The target is a cytochrome c from an unclassified Siphonobacter, and the sequence shown may be one domain of it. Cytochromes c are small heme proteins that carry electrons. The binder is a 70-residue minibinder, built up through single and paired changes, each tried on the best design so far.

Target: MNIRFILVIGLFSSLPAAAQSKPPADVEKILQKYACLTCHQIDTRVVGPAYKEVARKKYKPEQIVALIHKPDPSHWPSYPPMSPMPQVPKEEALKVARWINSLTVSKK

Starting design: QSPEERLIETITKLPRNIRKLALQGKISQELADYFIDHMIKYAKKKGSKEGVRLLKNFKKEMKKLYKKLQ

The two are predicted to dock like this:
Amino acid sequence: MNIRFILVIGLFSSLPAAAQSKPPADVEKILQKYACLTCHQIDTRVVGPAYKEVARKKYKPEQIVALIHKPDPSHWPSYPPMSPMPQVPKEEALKVARWINSLTVSKK
Amino acid sequence: QSPEERLIETITKLPRNIRKLALQGKISQELADYFIDHMIKYAKKKGSKEGVRLLKNFKKEMKKLYKKLQ
Repeated sequence: MNIRFILVIGLFSSLPAAAQSKPPADVEKILQKYACLTCHQIDTRVVGPAYKEVARKKYKPEQIVALIHKPDPSHWPSYPPMSPMPQVPKEEALKVARWINSLTVSKK
Repeated sequence: QSPEERLIETITKLPRNIRKLALQGKISQELADYFIDHMIKYAKKKGSKEGVRLLKNFKKEMKKLYKKLQ
């Protein structure tokens, strides 16, 4: 009777790929400039919803800009309300919004 | 998990992240205070005395930290 059972596993595996799309450098700088990652991550809930969950709402980019400037807590009743961020210029907020929307896999 | 436990779990993520960004020079005191004050208002609205106390104590910690970072 053999008792030498070898551990088969080990292998590490694989990381799942990872991460969804890392943001482009210009979007990453905007996220840092306004400290957006204090409350958000791409895949994981923090204080606010993961950006992938925002993308799944299918907002138009202009709607995301408006919600950055003046949030509507009724859209996310299980989360604390987001602080209004009217200081984020529309052009920078649009870049973030388009990037958020790219996080859903599109088959256009 | 009760609503209060979920609230406390969520708001403890805010101090951890603000402290990390402040030590990296990536969030100003004004923006940190804005986020903290907004969360304090929410904790008060939810009736969470422990949440309010935790956030007020954290605000005092951050004030001291920003003075040292001067």

The site on the target combines a helical patch with loops. The helical part offers Gln32, Lys33, Tyr34, Leu37, Thr38 and Cys39, with Ala35 close by. One loop contributes Arg45, Val46 and Val47. Another runs from Tyr79 through Pro80, Pro81, Met82, Ser83, Pro84 and Met85 to Gln87. The surface is therefore largely nonpolar, with a few polar groups and exposed backbone in between, and positive charge at Arg45 and Lys33.

The starting binder meets this site with two helices and the loop between them. On helix 1, Thr10, Lys13, Asn17, Ile18 and Leu21 face the target's Val46, Val47, Pro80 and Thr38, while Arg6 sits near the target's Arg45, a pairing of like charges. Ile27 in the loop rests against the target's Ala35. On helix 2, Leu31, Tyr34, Phe35, His38, Met39 and Tyr42 cover the target's Tyr34, Thr38 and the proline-rich loop.

The structures and the verdicts below are both computed, by modelling each interface and scoring it; nothing here has been measured.

## H38N

This variant changes His38, on the binder's helix 2, to asparagine. The histidine side chain hydrogen-bonds to the target's Ser83 and to the backbone of Pro81, and it also lies against both residues.

The H38N variant is predicted to be an improved binder, and it becomes the best design so far. In the model, Asn38 keeps the hydrogen bond to the target's Ser83 but loses the recorded contacts with Pro81. The contacts alone don't explain the gain; a smaller, neutral polar side chain may simply fit this spot more easily.

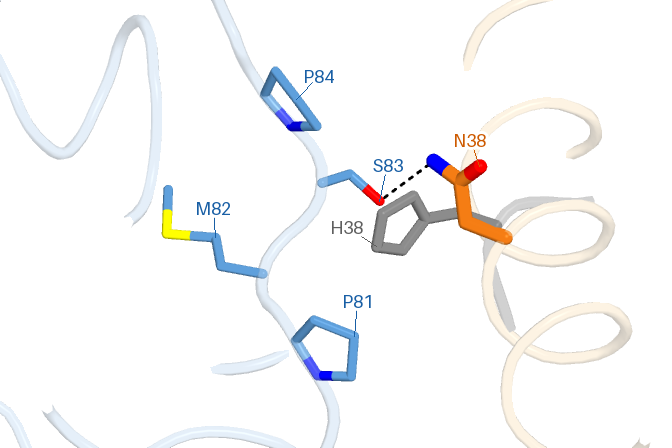
H38N on the binder, with the old side chain in gray, the new one in orange, and the target's Pro81, Met82, Ser83 and Pro84 in blue. Each close-up shows one of several predicted models, with close polar atoms joined by dashes; a bond that most other predictions lack is treated as absent in the text.

## I27F/L31M

Two changes come together here. Ile27, in the loop between the helices, sits against the target's Ala35 and becomes phenylalanine. Leu31, early in helix 2, covers the target's Tyr34 and Met85 and becomes methionine.

With I27F/L31M in place, predicted binding falls sharply, and the best design so far stays as it is. The model gives neither new side chain a dependable placement, so there are no new contacts to read. Phenylalanine is much bulkier than isoleucine and may not fit beside Ala35, but this variant can't say which change does the damage.

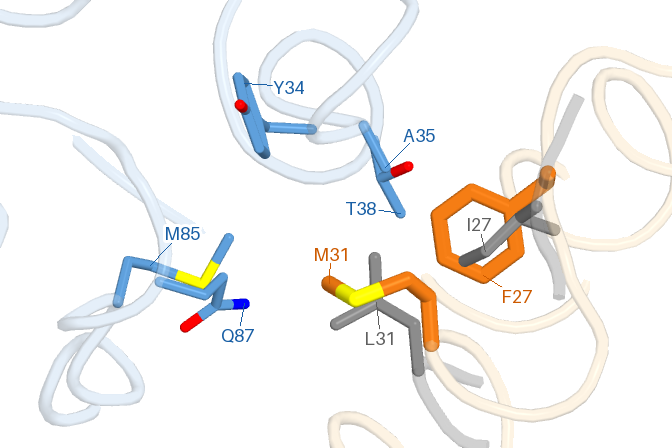
I27F and L31M on the binder, near the target's Tyr34, Ala35, Thr38, Met85 and Gln87.

## N38E

The change is at binder position 38 again, this time from asparagine to glutamate. Asn38 hydrogen-bonds to the target's Ser83.

For complex formation with the target, the predicted consequence of N38E is a large loss, and the change is dropped. Glu38 makes only faint contact with the target's Ser83 and Pro84, and the hydrogen bond is gone. Elsewhere, the binder's Leu14 gains contact with the target's Val47, which evidently doesn't compensate. A likely reason is that glutamate brings a negative charge to a place where no positively charged partner is seen.

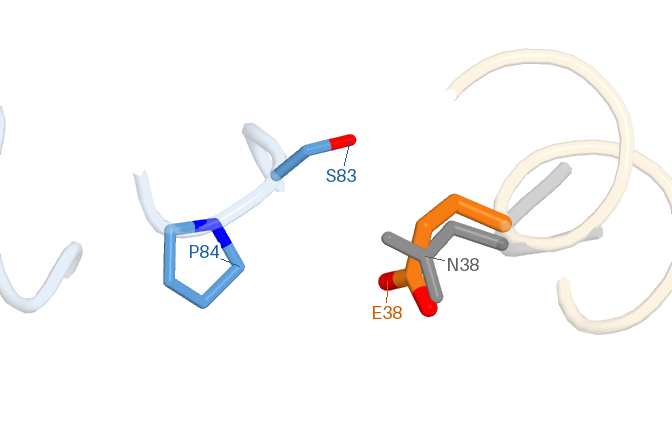
N38E on the binder, beside the target's Ser83 and Pro84.

## N17G/F35E

This variant changes Asn17 on helix 1 to glycine and Phe35 on helix 2 to glutamate. The side chain of Asn17 hydrogen-bonds to the backbone of the target's Thr38 and also lies against that residue. Phe35 covers the target's Thr38, Ser83 and Met85.

The N17G/F35E variant's engagement with the target likely fades, and by a wide margin, so neither change is kept. Gly17 has only a slight touch on Thr38, while Glu35 makes a hydrogen bond to Ser83 in place of the broad nonpolar contact. The binder's Ile18 also loses Thr38, though Leu21 picks up Ala35. One change removes a side chain and the other puts a charge where an aromatic ring was; either could be costly, and the pair can't be separated.

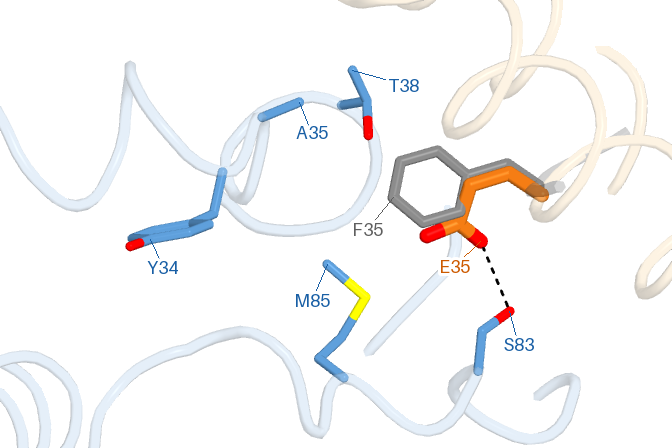
F35E, from the paired variant, near the target's Tyr34, Ala35, Thr38, Ser83 and Met85.

## F35M

Here Phe35 changes alone, to methionine. As before, the phenylalanine covers the target's Thr38, Ser83 and Met85.

The F35M variant is predicted to be an impaired binder. The drop is plain, though not among the large ones, and the best design so far keeps Phe35. Met35 lies against the target's Ala35 instead of the three residues that phenylalanine covers, and the binder's Ile18 loses Thr38. Methionine is nonpolar too, so the loss probably reflects the missing aromatic ring and its broad surface.

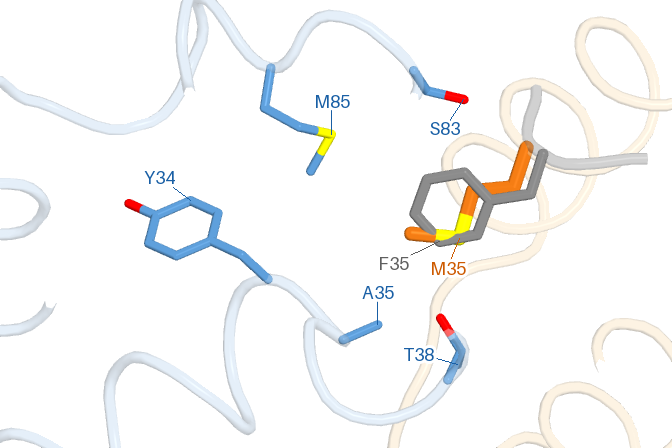
F35M on the binder, with the target's Tyr34, Ala35, Thr38, Ser83 and Met85.

## L21I/Y34Q

Leu21, near the end of helix 1, becomes isoleucine, and Tyr34 on helix 2 becomes glutamine. Leu21 touches the target's Thr38. Tyr34 lies against the target's Ser83 and Pro84 and hydrogen-bonds to the backbone of Pro84.

With L21I/Y34Q in place, predicted binding rises, and both changes are carried forward. Ile21 still meets Thr38. Gln34 keeps the hydrogen bond to the backbone of Pro84 and adds hydrogen bonds to the target's Ser83 and Gln87. Its neighbors shift too: Phe35 now meets the target's Ala35 and gives up Thr38 and Ser83, while Asn38 trades its hydrogen bond to Ser83 for one to the backbone of Pro81, and lies against Ser83. Glutamine's polar side chain plausibly suits this polar stretch of the loop, but the gain belongs to the pair.

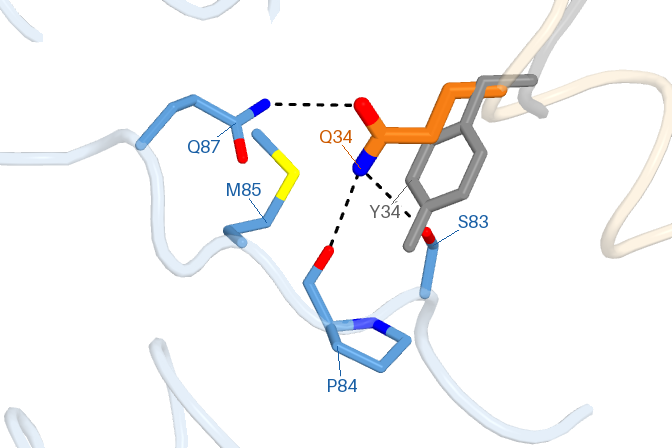
Y34Q, from the paired variant, among the target's Ser83, Pro84, Met85 and Gln87.

## K26L

Lys26 sits in the loop between the helices, where it only grazes the target's Gln32. This variant makes it leucine.

For complex formation, the predicted consequence of K26L is a large loss, and lysine stays. The model doesn't place Leu26 with any certainty. So slight a contact doesn't explain so large a drop; losing a charged, water-friendly side chain from the loop may matter in some other way.

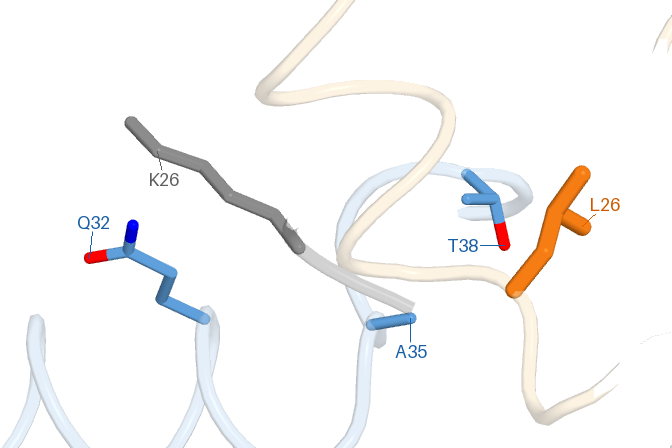
K26L laid onto the earlier design's pose, near the target's Gln32, Ala35 and Thr38.

## L14P/N38A

Leu14, on helix 1, has light contact with the target's Thr38, Cys39 and Val47, and it becomes proline. In the same variant, Asn38 on helix 2 becomes alanine; it hydrogen-bonds to the backbone of the target's Pro81 and lies against Ser83.

The L14P/N38A variant's engagement with the target likely fades severely, and neither change is kept. Neither new residue gets a reliable position in the model. Proline tends to disrupt a helix, and alanine can't make the side-chain hydrogen bond that asparagine does, so both changes are suspects and the blame can't be divided.

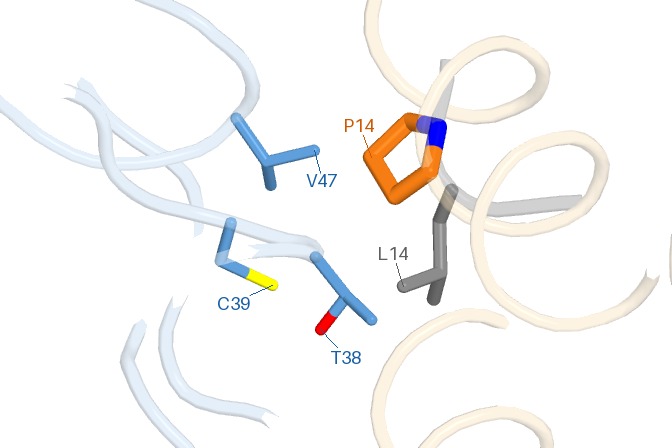
L14P, from the paired variant, laid onto the earlier design's pose near the target's Thr38, Cys39 and Val47.

## N38L

Binder position 38 changes alone here, from asparagine to leucine. The asparagine's contacts are the same as before: the backbone of the target's Pro81, and Ser83.

The N38L variant is predicted to be a much impaired binder, and asparagine remains. The position of Leu38 is too uncertain to assign contacts. Leucine is larger than alanine but just as unable to hydrogen-bond through its side chain, which suggests that this spot needs a polar group and not merely something to fill it.

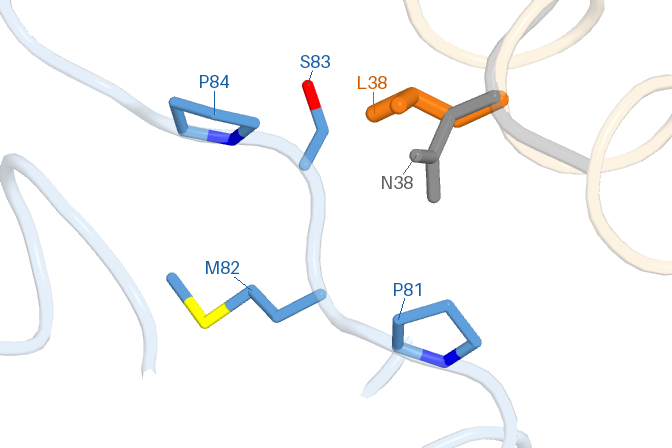
N38L laid onto the earlier design's pose, near the target's Pro81, Met82, Ser83 and Pro84.

## I27V

Ile27, the loop residue against the target's Ala35, becomes valine, a slightly smaller side chain of the same nonpolar kind.

With I27V in place, predicted binding falls steeply, and isoleucine is retained. Val27 still sits against Ala35. Around it, the binder's Leu14 gains the target's Val47 and Phe35 regains Thr38, but Asn17 no longer lies against Thr38. These mixed shifts don't account for the size of the drop; valine's smaller bulk may leave the loop less well filled.

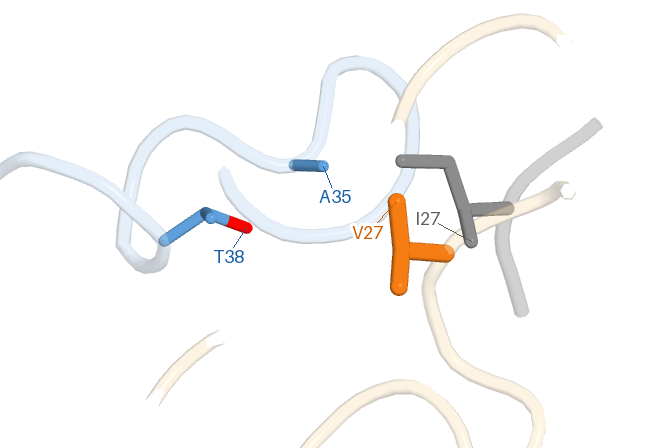
I27V on the binder, beside the target's Ala35 and Thr38.

## I27F

The phenylalanine seen earlier alongside L31M is now tried by itself, again replacing the Ile27 that rests on the target's Ala35.

The predicted consequence of I27F for complex formation is a large loss, and the best design so far is unchanged. Once more the model can't settle where Phe27 goes. The change is thus harmful without L31M, although the rest of the design has moved on since the paired variant. With valine smaller and phenylalanine larger, the position seems to be sensitive to size in both directions.

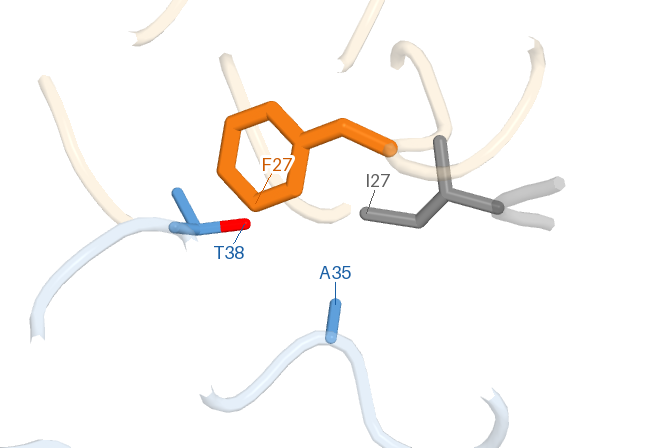
I27F on the binder, beside the target's Ala35 and Thr38.

## K13V/K26R

Lys13 on helix 1, which lies along the target's Val46, becomes valine. Lys26 in the loop, with its faint contact to the target's Gln32, becomes arginine.

The K13V/K26R variant's engagement with the target likely fades by a large margin, and both lysines stay. Val13 has only a weak hold on Val46, and Arg26 just brushes the target's Leu37. Leu14 does gain Val47. Valine is shorter than lysine and reaches less of the surface, which may contribute, but K26R is never seen alone and its share is unknown.

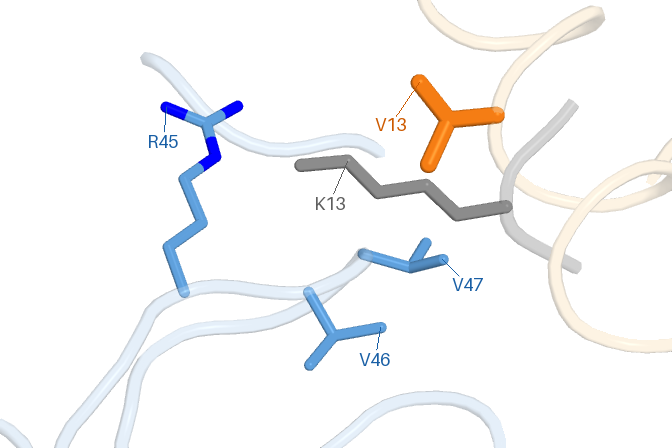
K13V, from the paired variant, near the target's Arg45, Val46 and Val47.

## I18H

Ile18, on helix 1, has a light contact with the target's Thr38. This variant replaces it with histidine.

The I18H variant is predicted to be a strongly impaired binder, and isoleucine is kept. His18 has no trustworthy placement in the model. Histidine is polar where isoleucine is greasy, so it is probably a poor match for this spot, though the light contact it replaces seems too small to explain the whole drop.

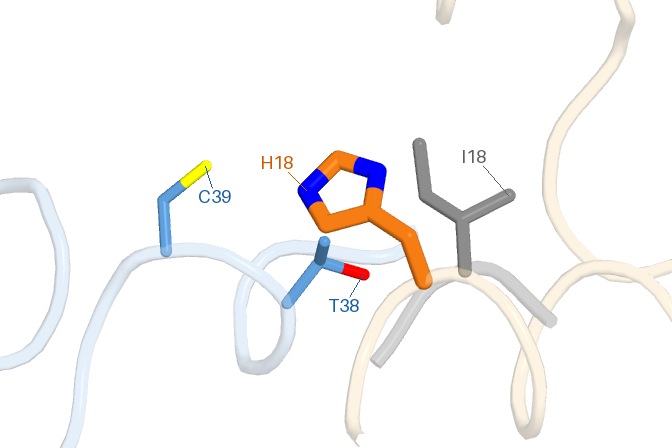
I18H on the binder, near the target's Thr38 and Cys39.

## N38T

Binder position 38 now takes threonine. The asparagine it replaces hydrogen-bonds to the backbone of the target's Pro81 and lies against Ser83.

With N38T in place, predicted binding stays about level, and the best design so far keeps asparagine. Thr38 on the binder still lies against Ser83, but the hydrogen bond to Pro81 is no longer seen. Threonine is also small, neutral and polar, which may be why it is tolerated where glutamate and leucine are not.

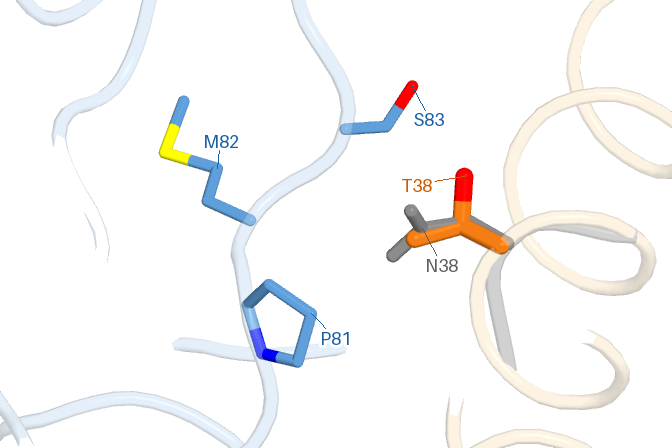
N38T on the binder, among the target's Pro81, Met82 and Ser83.

## Q34R/Y42D

Both changes are on helix 2. Gln34, which hydrogen-bonds to the target's Ser83 and Gln87 and to the backbone of Pro84, becomes arginine. Tyr42, which lies over the target's Pro80 and Pro81, becomes aspartate.

The predicted consequence of Q34R/Y42D for complex formation is a large loss, and neither change is carried forward. The model is unsure of both new side chains. Aspartate gives up an aromatic surface that suits prolines, and arginine adds charge where a neutral group works; the variant doesn't show which matters more.

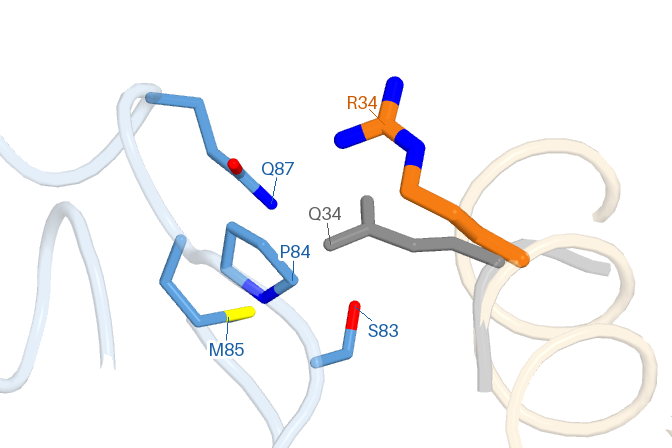
Q34R, from the paired variant, laid onto the earlier design's pose near the target's Ser83, Pro84, Met85 and Gln87.

## P15E

Pro15 lies within helix 1 and has no lasting contact with the target. This variant makes it glutamate.

The P15E variant's engagement with the target likely intensifies, and it becomes the best design so far. Glu15 makes no lasting contact either. Elsewhere, the binder's Leu14 now sits against the target's Val47 and Phe35 regains Thr38, while Thr10 loses Pro80 and Arg6 is again near the target's Arg45. Since glutamate suits a helix far better than proline does, the benefit may come through a steadier helix 1.

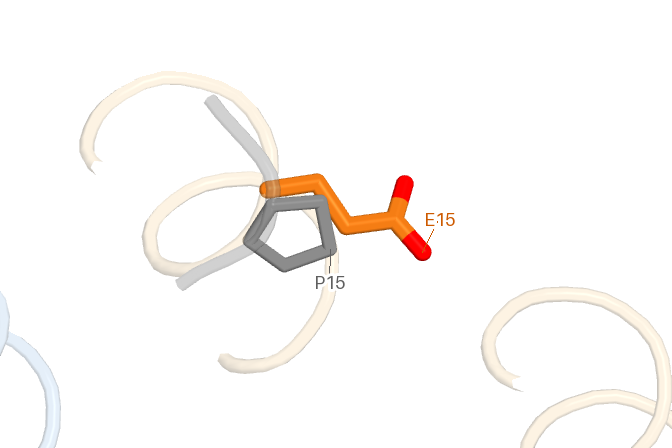
P15E on the binder's helix 1, with no target residue close enough to be drawn.

## R6W/L14V

Arg6, near the start of helix 1, sits close to the like-charged Arg45 of the target and becomes tryptophan. Leu14, which rests against the target's Val47, becomes valine.

The R6W/L14V variant is predicted to be a far poorer binder, and both original residues stay. Trp6 does reach the target, lying over Arg45 and Pro80, but the binder's Met39 loses Pro80, and Val14 only skims Thr38 and Val47. Valine's shorter side chain may reach too little, yet the two changes can't be told apart. New contact from a large ring is clearly no guarantee of a better prediction.

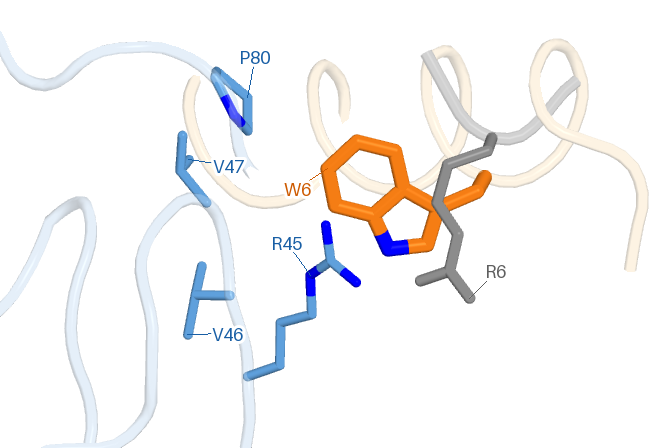
R6W, from the paired variant, near the target's Arg45, Val46, Val47 and Pro80.

## L14M

Leu14 changes alone to methionine. The leucine rests against the target's Val47.

With L14M in place, predicted binding holds about level, and leucine is kept. Met14 rests against Val47 just as leucine does. The two side chains are both nonpolar and similar in size, which fits the lack of any clear difference.

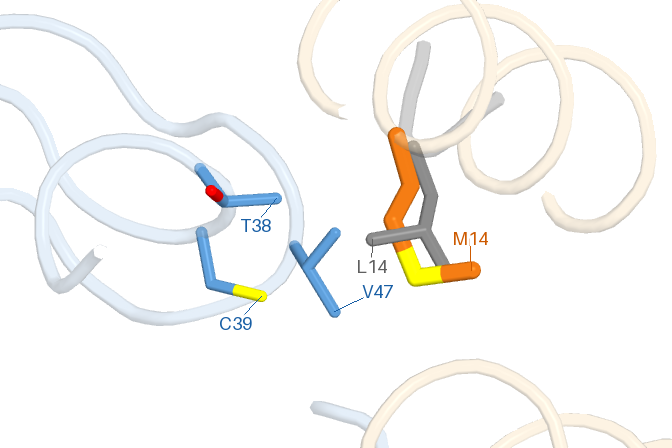
L14M on the binder, near the target's Thr38, Cys39 and Val47.

## The overall best

The best design overall is the P15E variant, which carries H38N, L21I, Y34Q and P15E together. It is predicted to be far better than the starting design, and its modelled interface is a confident one.

Final design: QSPEERLIETITKLERNIRKIALQGKISQELADQFIDNMIKYAKKKGSKEGVRLLKNFKKEMKKLYKKLQ

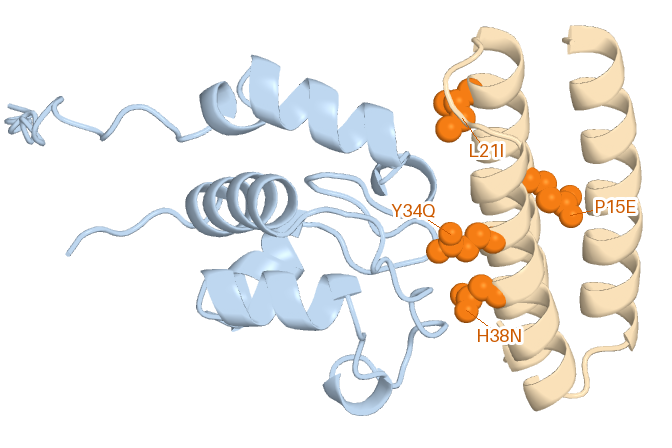
The whole final complex, with the target in pale blue, the binder in pale orange, and the side chains that differ from the start as orange spheres.

## What this target wants from a binder

The predictions favor a two-helix face that is nonpolar at its center, with neutral polar groups at the proline-rich loop. Binder position 38 is the best tested. Small, neutral, polar side chains do well there: asparagine is preferred to histidine, and threonine is about as good. Glutamate and leucine are strongly disfavored, and alanine fails in company with L14P. Nearby, glutamine at position 34 hydrogen-bonds along the same loop, though its gain arrives together with L21I, and arginine there is tested only alongside Y42D.

Position 35 favors phenylalanine, spread over the target's Ala35, Thr38 and Met85; methionine is worse, and glutamate fails alongside N17G. Position 27 favors isoleucine against the target's Ala35, with both valine and phenylalanine predicted to be much worse. Position 14 wants a nonpolar side chain long enough to meet Val47, and leucine and methionine serve about equally. Isoleucine at position 18 is favored over histidine.

Other positions are less certain. Asn17, with its hydrogen bond to the backbone of the target's Thr38, and Tyr42, over the prolines, look worth keeping, but each is tested only in a pair. Lys26 is better kept than made leucine, for reasons the contacts don't show.

The predictions also advise against proline within helix 1, even where it faces away from the target, against a negative charge at position 38, and against swapping well-fitted side chains for bulkier ones just to gain contact.